Q: What are the two sequences?

A: The target is 7,8-dihydroneopterin aldolase from Bacillaceae: MDKIHVKGMKFYGYHGLYPEENKLGQRYIVHLTIETDLSKAGKTDHMDNSIDYGRIYEVTKEIVEGRARKLVEALAEDIASQLFHAFPTINGINVEIEKPEAPIPGQFDAVGVEIYRENPL

The starting binder is a nanobody, numbered sequentially rather than by an antibody scheme: QVKLEESGGGLVQAGGSLRLSCAASGRKGEVYIDGWFRQTPGKERELVAAIFGRGGSTHYADSVKGRFTISRDNAKSTVYLQMNSLKPEDTAVYYCAAGFYDEIPLYWGPGTQVTVSS

Structure prediction before any mutation:
């Protein structure tokens, strides 16, 4: 299946279970891999036959910068769900969310989750 | 027990500058994050700026970007808010807050008044 990548989207959000996460926030990095047929867009050279990266970014931004969720798993589910609603022609979505500044003792680049969902429609 | 105390508030003319300090005492663990909040009467506290302990990355509310700078002196256990190009809308009680990796609730200072006159 052909893929669209939108990698390294950086947002500031207030998700989490800890008061410091909810009050002071932290950075969230979102990586999307969107499975969709790109052959028509590639053969016709028309944007109408593809999916606009800017719209993907805006949908993702509204969710990450919207109401706070307790778990990043829920955040990832909402991103996938809203992208399927906004772009019904998507076949599958891989959502990876990184929290480089998570309030967890230790030295790491980031913690996070990665989910894959098929279009339920 | 961790105690936070703000200083440097006061009255200043619009266009002027102030530097707030937040001194932490009684701290034994590693700082996760420091922040500055502000509150006007009848409104909720709003985040102004934050700085993370590791890496030192910063975040600012849109209303203060380019005018305010948060910084930390780890040797003095002190966090600063440099406020430049002050506007009457910046008038508020400013609170510092700190979170630590051994996870205890956020600690708050008692607040310091900043008043910007036209």
């Amino acid at each position: 299946m052909d893929k669209i990548h939108v990698k390294g989207m950086k947002f500031y959000g207030y998700h989490g279970l800890y008061p410091e996460e909810n009050k002071l926030g932290q950075r969230y990095i979102v990586h999307l891999t969107i499975e969709t047929d790109l052959s028509k867009a590639g053969k016709t050279d028309h944007m109408d036959n593809s999916i606009d990266y800017g719209r993907i970014y805006e949908v993702t931004k509204e969710i990450v910068e919207g109401r706070a969720r307790k778990l990043v798993e829920a955040l990832a589910e909402d991103i996938a769900s809203q992208l399927f609603h906004a772009f019904p022609t998507i076949n599958g979505i891989n959502v990876e969310i990184e929290k480089p500044e998570a309030p967890i003792p230790g030295q790491f680049d980031a913690v996070g989750v990665e989910i894959y969902r098929e279009n339920p429609l | 027990q961790v105690k936070l105390e703000e200083s440097g508030g006061g009255l200043v003319q619009a266009g002027g500058s102030l530097r707030l300090s937040c001194a932490a005492s009684g701290r034994k663990g590693e700082v996760y994050i420091d922040g500055w909040f502000r509150q006007t009467p009848g409104k909720e506290r709003e985040l102004v700026a934050a700085i993370f302990g590791r890496g030192g990355s910063t975040h600012y509310a849109d209303s203060v970007k380019g005018r305010f700078t948060i910084s930390r002196d780890n040797a003095k256990s002190t966090v600063y808010l440099q406020m430049n190009s002050l506007k009457p809308e910046d008038t508020a009680v400013y609170y510092c807050a700190a979170g630590f990796y051994d996870e205890i609730p956020l600690y708050w200072g008692p607040g310091t008044q900043v008043t910007v006159s036209s």

Every structure and binding outcome here is predicted, not measured.

Q: Where does the binder sit?

A: It covers a short target helix carrying P19, E20, K23 and L24, nearby residues such as Y12, Y14 and Q26, and a loop running from E101 to F108. The binder's F37, L47, I33 and L106 surround target L24. Its Y32, R54, S57 and Y101 meet the loop, while F52 lies against target Q26 and E101.

Q: In the first round, does Y32W+D34E+S57T+F100Y increase predicted binding, decrease it or leave it unchanged?

A: It decreases it sharply. In CDR1, W32 keeps the hydrogen bond to the backbone of target E101 but loses packing on E101 and A102. T57 adds target R27, while E34 and Y100 make no steady contact. No single swap can be blamed, and the starting design remains the running best.

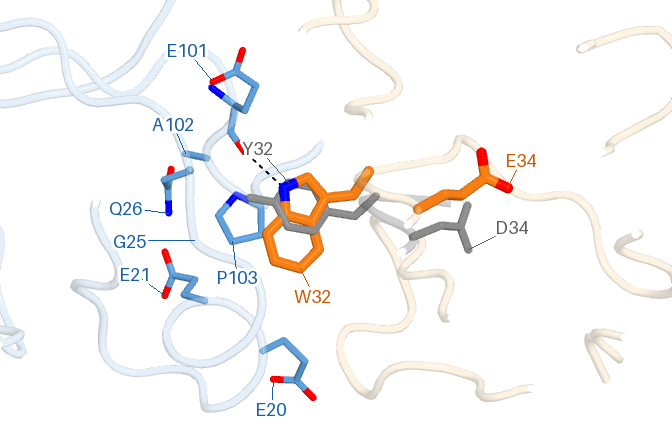
Y32W and D34E near target E20, E101 and P103, with old side chains gray, new ones orange and target residues blue. Each close-up shows one of several predicted models, with close polar atoms joined by dashes; the text follows the consensus of the predictions, so the two can differ.

Q: Is L106I expected to let the binder engage the target more strongly?

A: No, about as strongly. Either side chain at this CDR3 position lies on target P19, E20, K23 and L24, suggesting that both greasy shapes suit the helix. The swap is not kept.

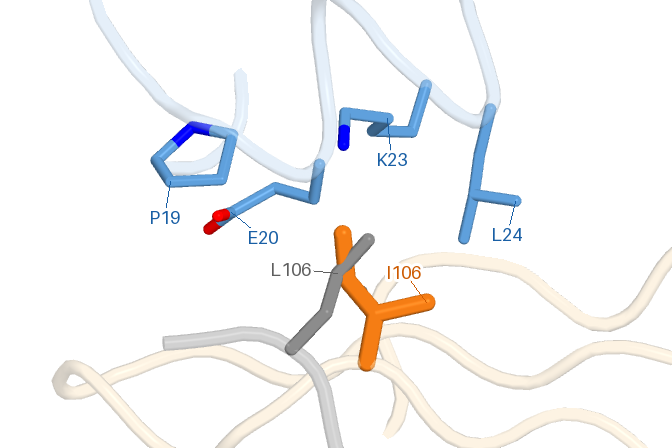
L106I beside target P19, E20, K23 and L24.

Q: Is predicted binding worse or better with F52Q?

A: Far worse, and the complex can no longer be modelled reliably. The CDR2 phenylalanine rests against target Q26 and E101, and a flexible, polar glutamine probably cannot replace that flat surface. F52 stays.

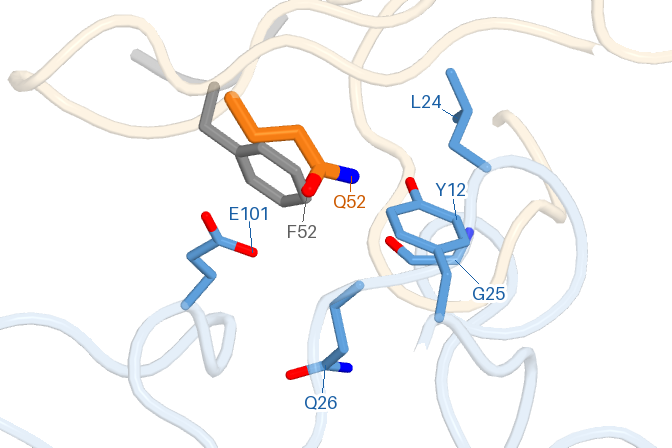
F52Q, laid onto the earlier design's pose, near target Y12, Q26 and E101.

Q: How does G35I change modelled binding?

A: It erodes it badly, leaving no dependable placement. The binder's G35 only grazes target L24, so a branched side chain may crowd the interface or disturb the nanobody itself. The glycine stays.

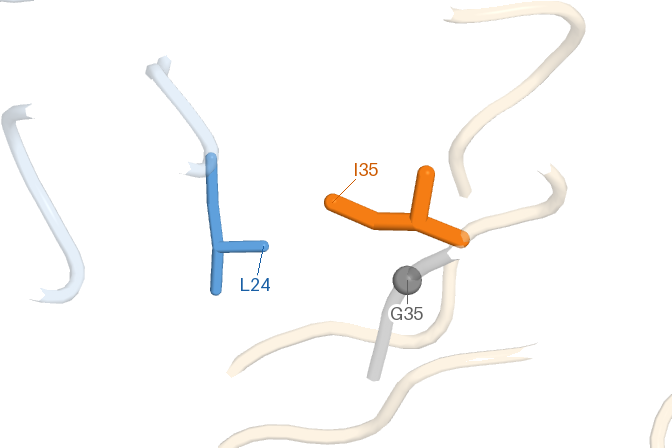
G35I beside target L24.

Q: How would you classify the predicted effect of G29L+I33V+I104Y+L106I on binding?

A: Increased, making this the running best. L29 stays clear of the target, V33 still meets target L24, Y104 only brushes E20, and I106 remains on the helix. The visible gain is at the binder's unchanged R54, which adds hydrogen bonds to the backbone of target A102 and I104 and packs against F108. The benefit may therefore be indirect.

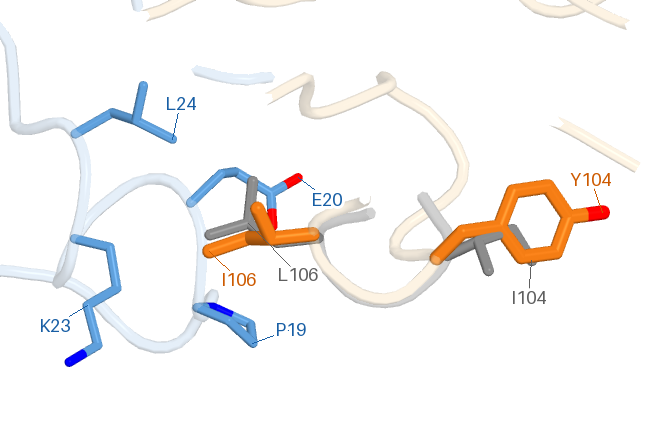
L106I and I104Y near target P19, E20, K23 and L24.

Q: Should S57V make the binder engage more strongly?

A: No, about as strongly in the prediction, so it is not kept. In CDR2, valine trades serine's hydrogen bond with target E101 for packing on R27 and E101. That bond appears replaceable.

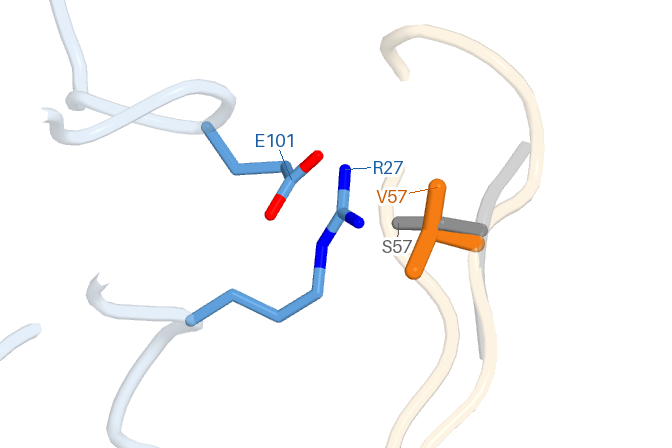
S57V beside target R27 and E101.

Q: Is computed binding worse or better with P105L?

A: Better, and it joins the running best. The CDR3 proline has no steady contact, and leucine only skims target P19 and E20. That explains little, though removing proline's backbone constraint may help the loop settle.

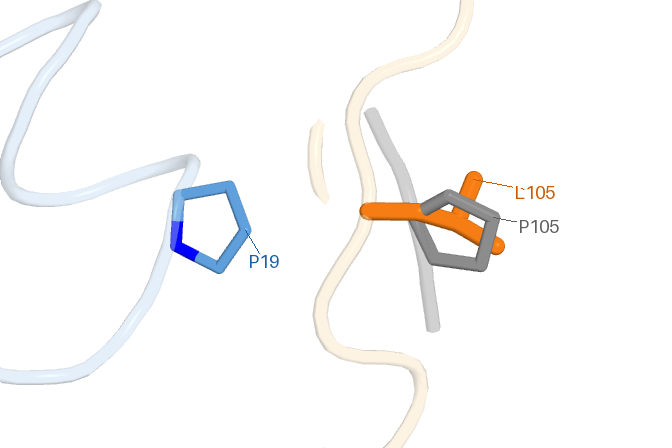
P105L near target P19.

Q: What does Y32L do to predicted binding?

A: It leaves it about as is, and is not adopted. Leucine keeps target E20 and P103 but gives up A102 and E101, including the hydrogen bond. The backbone of binder Y104 gains a bond to E20, which may compensate.

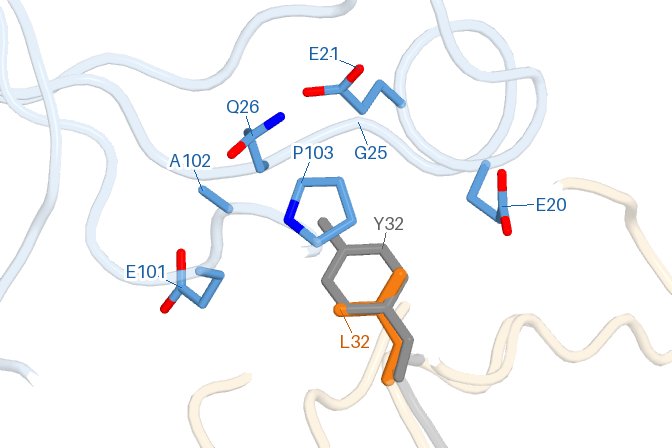
Y32L near target E20, E101, A102 and P103.

Q: On the present running best, does Y32W+D34E+S57T+F100Y raise or lower predicted binding?

A: Neither; it is about unchanged, so the set is left out. W32 reaches target E20, E21, Q26 and P103, and T57 meets R27 but loses the E101 bond. The backbones of binder Y104 and L105 now bond to target E20, perhaps offsetting losses. The same swaps cost far more in the first round, so their setting matters.

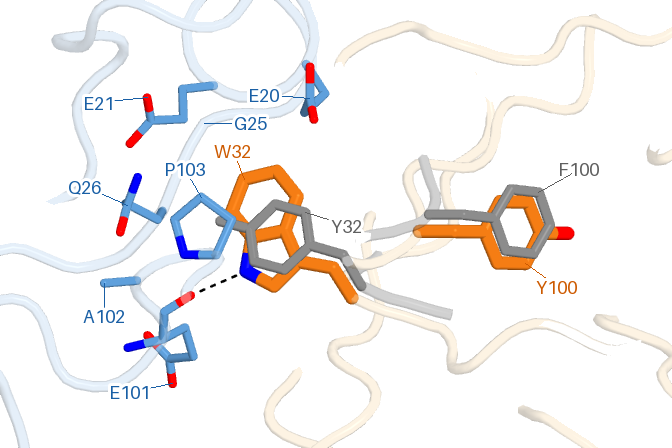
Y32W and F100Y near target E20, Q26 and P103.

Q: Is Y32L+V33L+R54M+Y101M predicted to strengthen the hold?

A: No, it weakens it greatly, with no trustworthy pose, and is dropped. Methionine cannot reproduce R54's hydrogen bonds to the target loop's backbone, and the binder also loses the Y101 ring that lies on target P103, I104 and P105. Either loss could matter, but neither is tested alone.

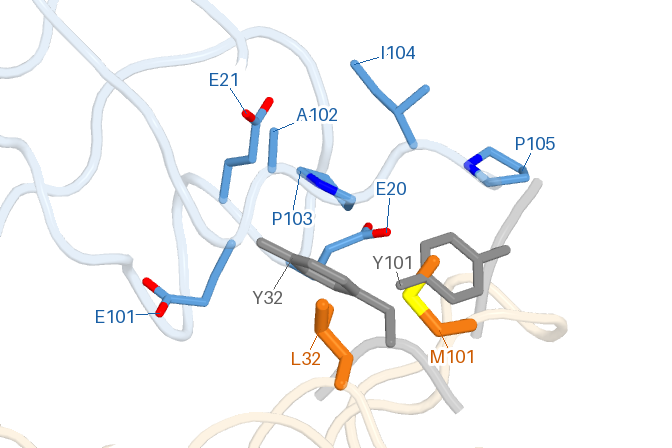
Y32L and Y101M near target E20 and the loop from E101 to P105.

Q: Is modelled binding worse or better with S57T?

A: Neither; about the same. Threonine keeps the hydrogen bond to target E101 and adds packing on R27, to no evident benefit. Serine stays.

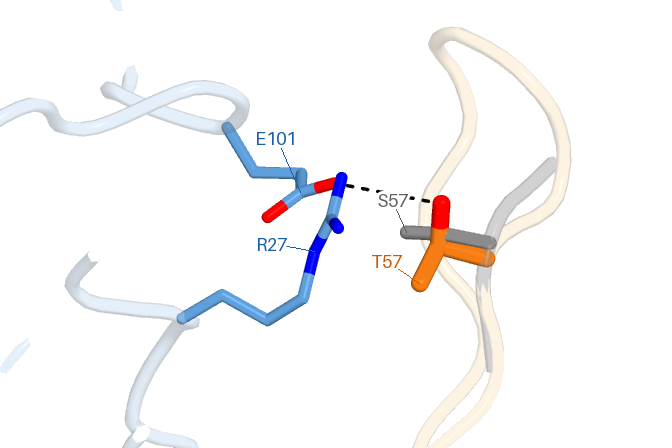
S57T beside target R27 and E101.

Q: How does V33K+D34E+F52Y+Y104W change expected binding?

A: It erodes it severely, and no convincing complex emerges. K33 puts a charge where valine meets greasy target L24, and Y52 adds a hydroxyl to a ring lying against Y12, Q26 and E101. Both are plausible causes, and the set is discarded.

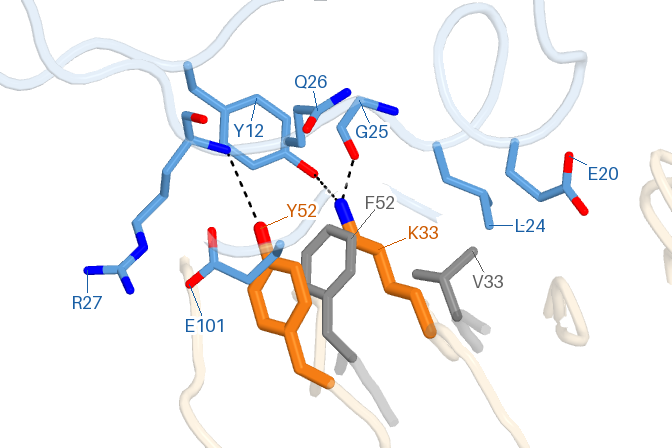
F52Y and V33K near target Y12, L24, Q26 and E101.

Q: How would you classify the predicted effect of Y32H?

A: Essentially unchanged, and it is not kept. Histidine retains the bond to target E101's backbone and packs only on P103. Tyrosine's wider footprint seems dispensable.

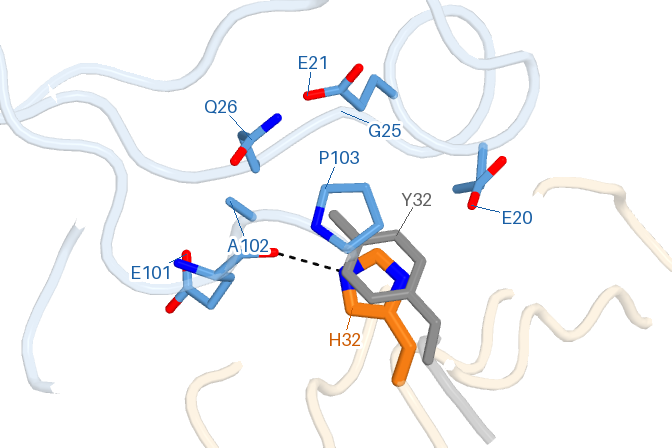
Y32H near target E20, E101 and P103.

Q: Will D34G+Y101G+D102E+Y104W give stronger modelled binding?

A: No, far weaker, so it is dropped. G101 gains a backbone bond to target E20 but has no ring to cover P103, I104 and P105. W104 leaves target Y18, which Y104 contacts in the running best, and binder Y32 loses E20 and E101. Lost packing probably contributes.

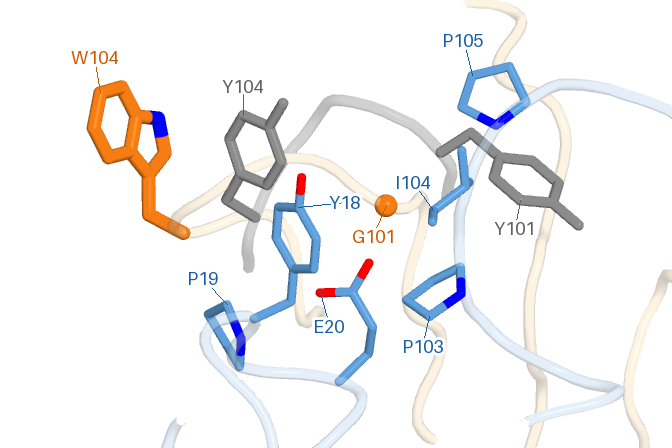
Y101G and Y104W near target Y18, E20 and P103 to P105.

Q: Is predicted binding worse or better with D34T+G35L+F52L+Y104R?

A: Far worse, and nothing is kept. R104 forms a salt bridge with target E20, and L35 packs on L24. However, L52 loses target Y12 and Q26, and the binder's framework L47 loses Y14 and L24. Attractive new contacts apparently fail to make up for a disturbed fit.

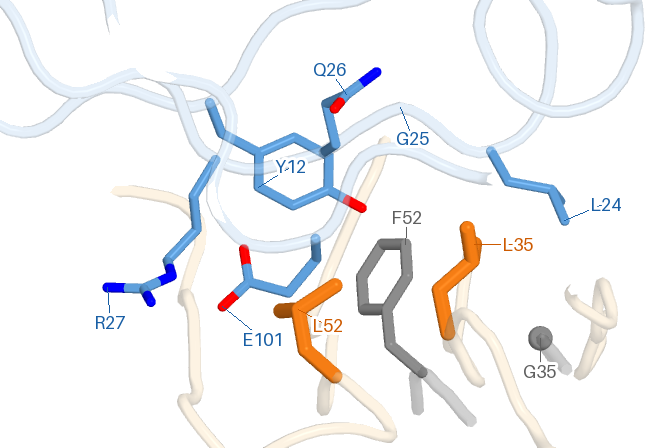
F52L and G35L near target Y12, L24, Q26 and R27.

Q: What does Y104I do to computed binding?

A: It erodes it, so tyrosine stays. Both side chains reach target Y18, so the contacts alone do not explain the drop. An aromatic ring may simply fit that neighbor better.

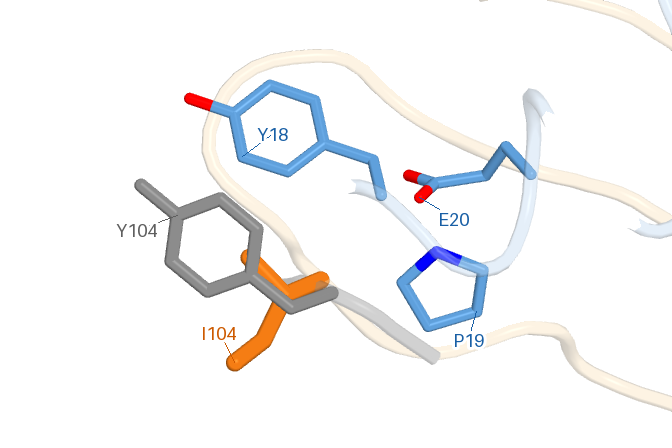
Y104I near target Y18, P19 and E20.

Q: Does Y32L+F52L+Y104W+L105V increase or decrease predicted binding?

A: It decreases it sharply and is set aside. W104 keeps target Y18, but L52 loses Y12, binder L47 loses L24, and binder Y101 loses P105. Y32L alone is tolerated, so suspicion falls on the other swaps or the combination.

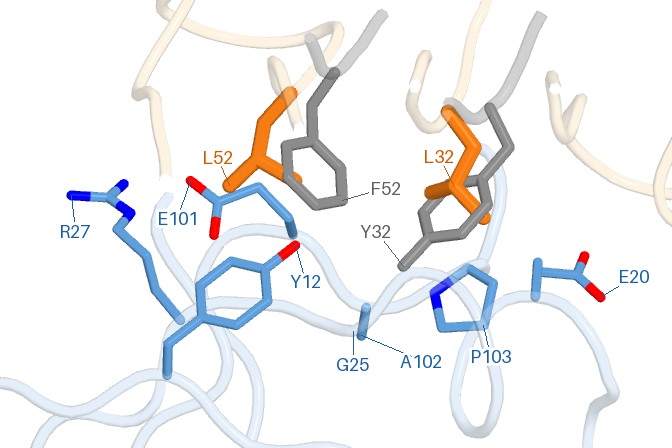
Y32L and F52L near target Y12, E20, E101 and P103.

Q: Is Y32L+G99A+D102G+E103T expected to make the binder engage more strongly?

A: Yes, more strongly, and it becomes the running best. A99 adds packing on target E20, G102 forms a backbone-to-backbone hydrogen bond with P103, and binder Y104 also reaches P103. L32 packs only on P103, T103 makes no steady contact, and binder Y101 loses target I104 and P105. Glycine's flexibility and the removal of two acids near an acidic patch may help, but no swap earns the credit alone.

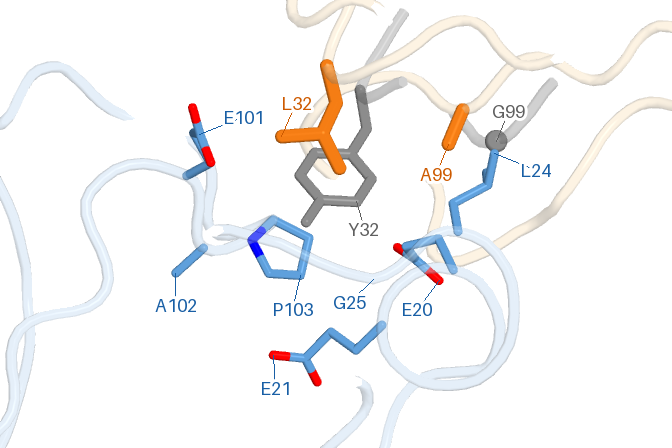
Y32L and G99A near target E20, L24 and P103.

Q: Which design is best overall?

A: That one, with a confidently modelled interface and predicted binding far better than the start: QVKLEESGGGLVQAGGSLRLSCAASGRKLEVLVDGWFRQTPGKERELVAAIFGRGGSTHYADSVKGRFTISRDNAKSTVYLQMNSLKPEDTAVYYCAAAFYGTYLIYWGPGTQVTVSS

It carries G29L+Y32L+I33V+G99A+D102G+E103T+I104Y+P105L+L106I.

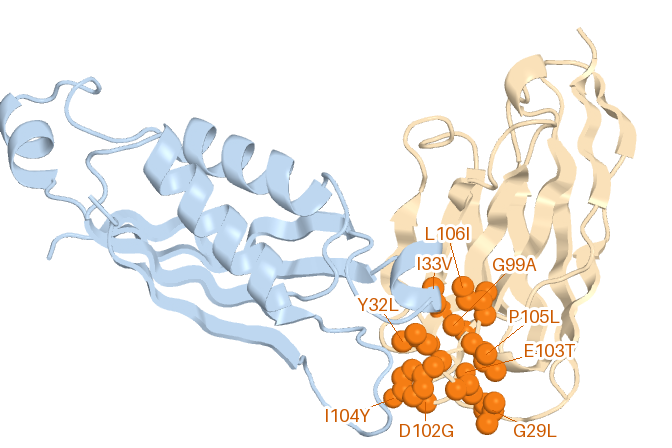
The whole final complex, with the target pale blue, the binder pale orange and side chains that differ from the start as orange spheres.

Q: What does this target want from a binder?

A: The predictions favor hydrophobic side chains around target L24 and its helix, supplied by binder V33, F37, L47 and I106. They favor phenylalanine at binder 52, against target Y12, Q26 and E101, and tyrosine over isoleucine at 104, against Y18. Leucine is preferred to proline at 105, and small A99 and G102 suit the approach to target E20 and P103, though that evidence comes from a group of swaps.

Binder R54 and Y101 look worth keeping for the target's loop, although they are only ever replaced alongside other residues. Positions 32 and 57 accept several side chains. The predictions argue against glutamine at 52, bulk at 35 and, less certainly, charge at 33. An added hydrogen bond or salt bridge is no assurance of better predicted binding when the surrounding packing is lost.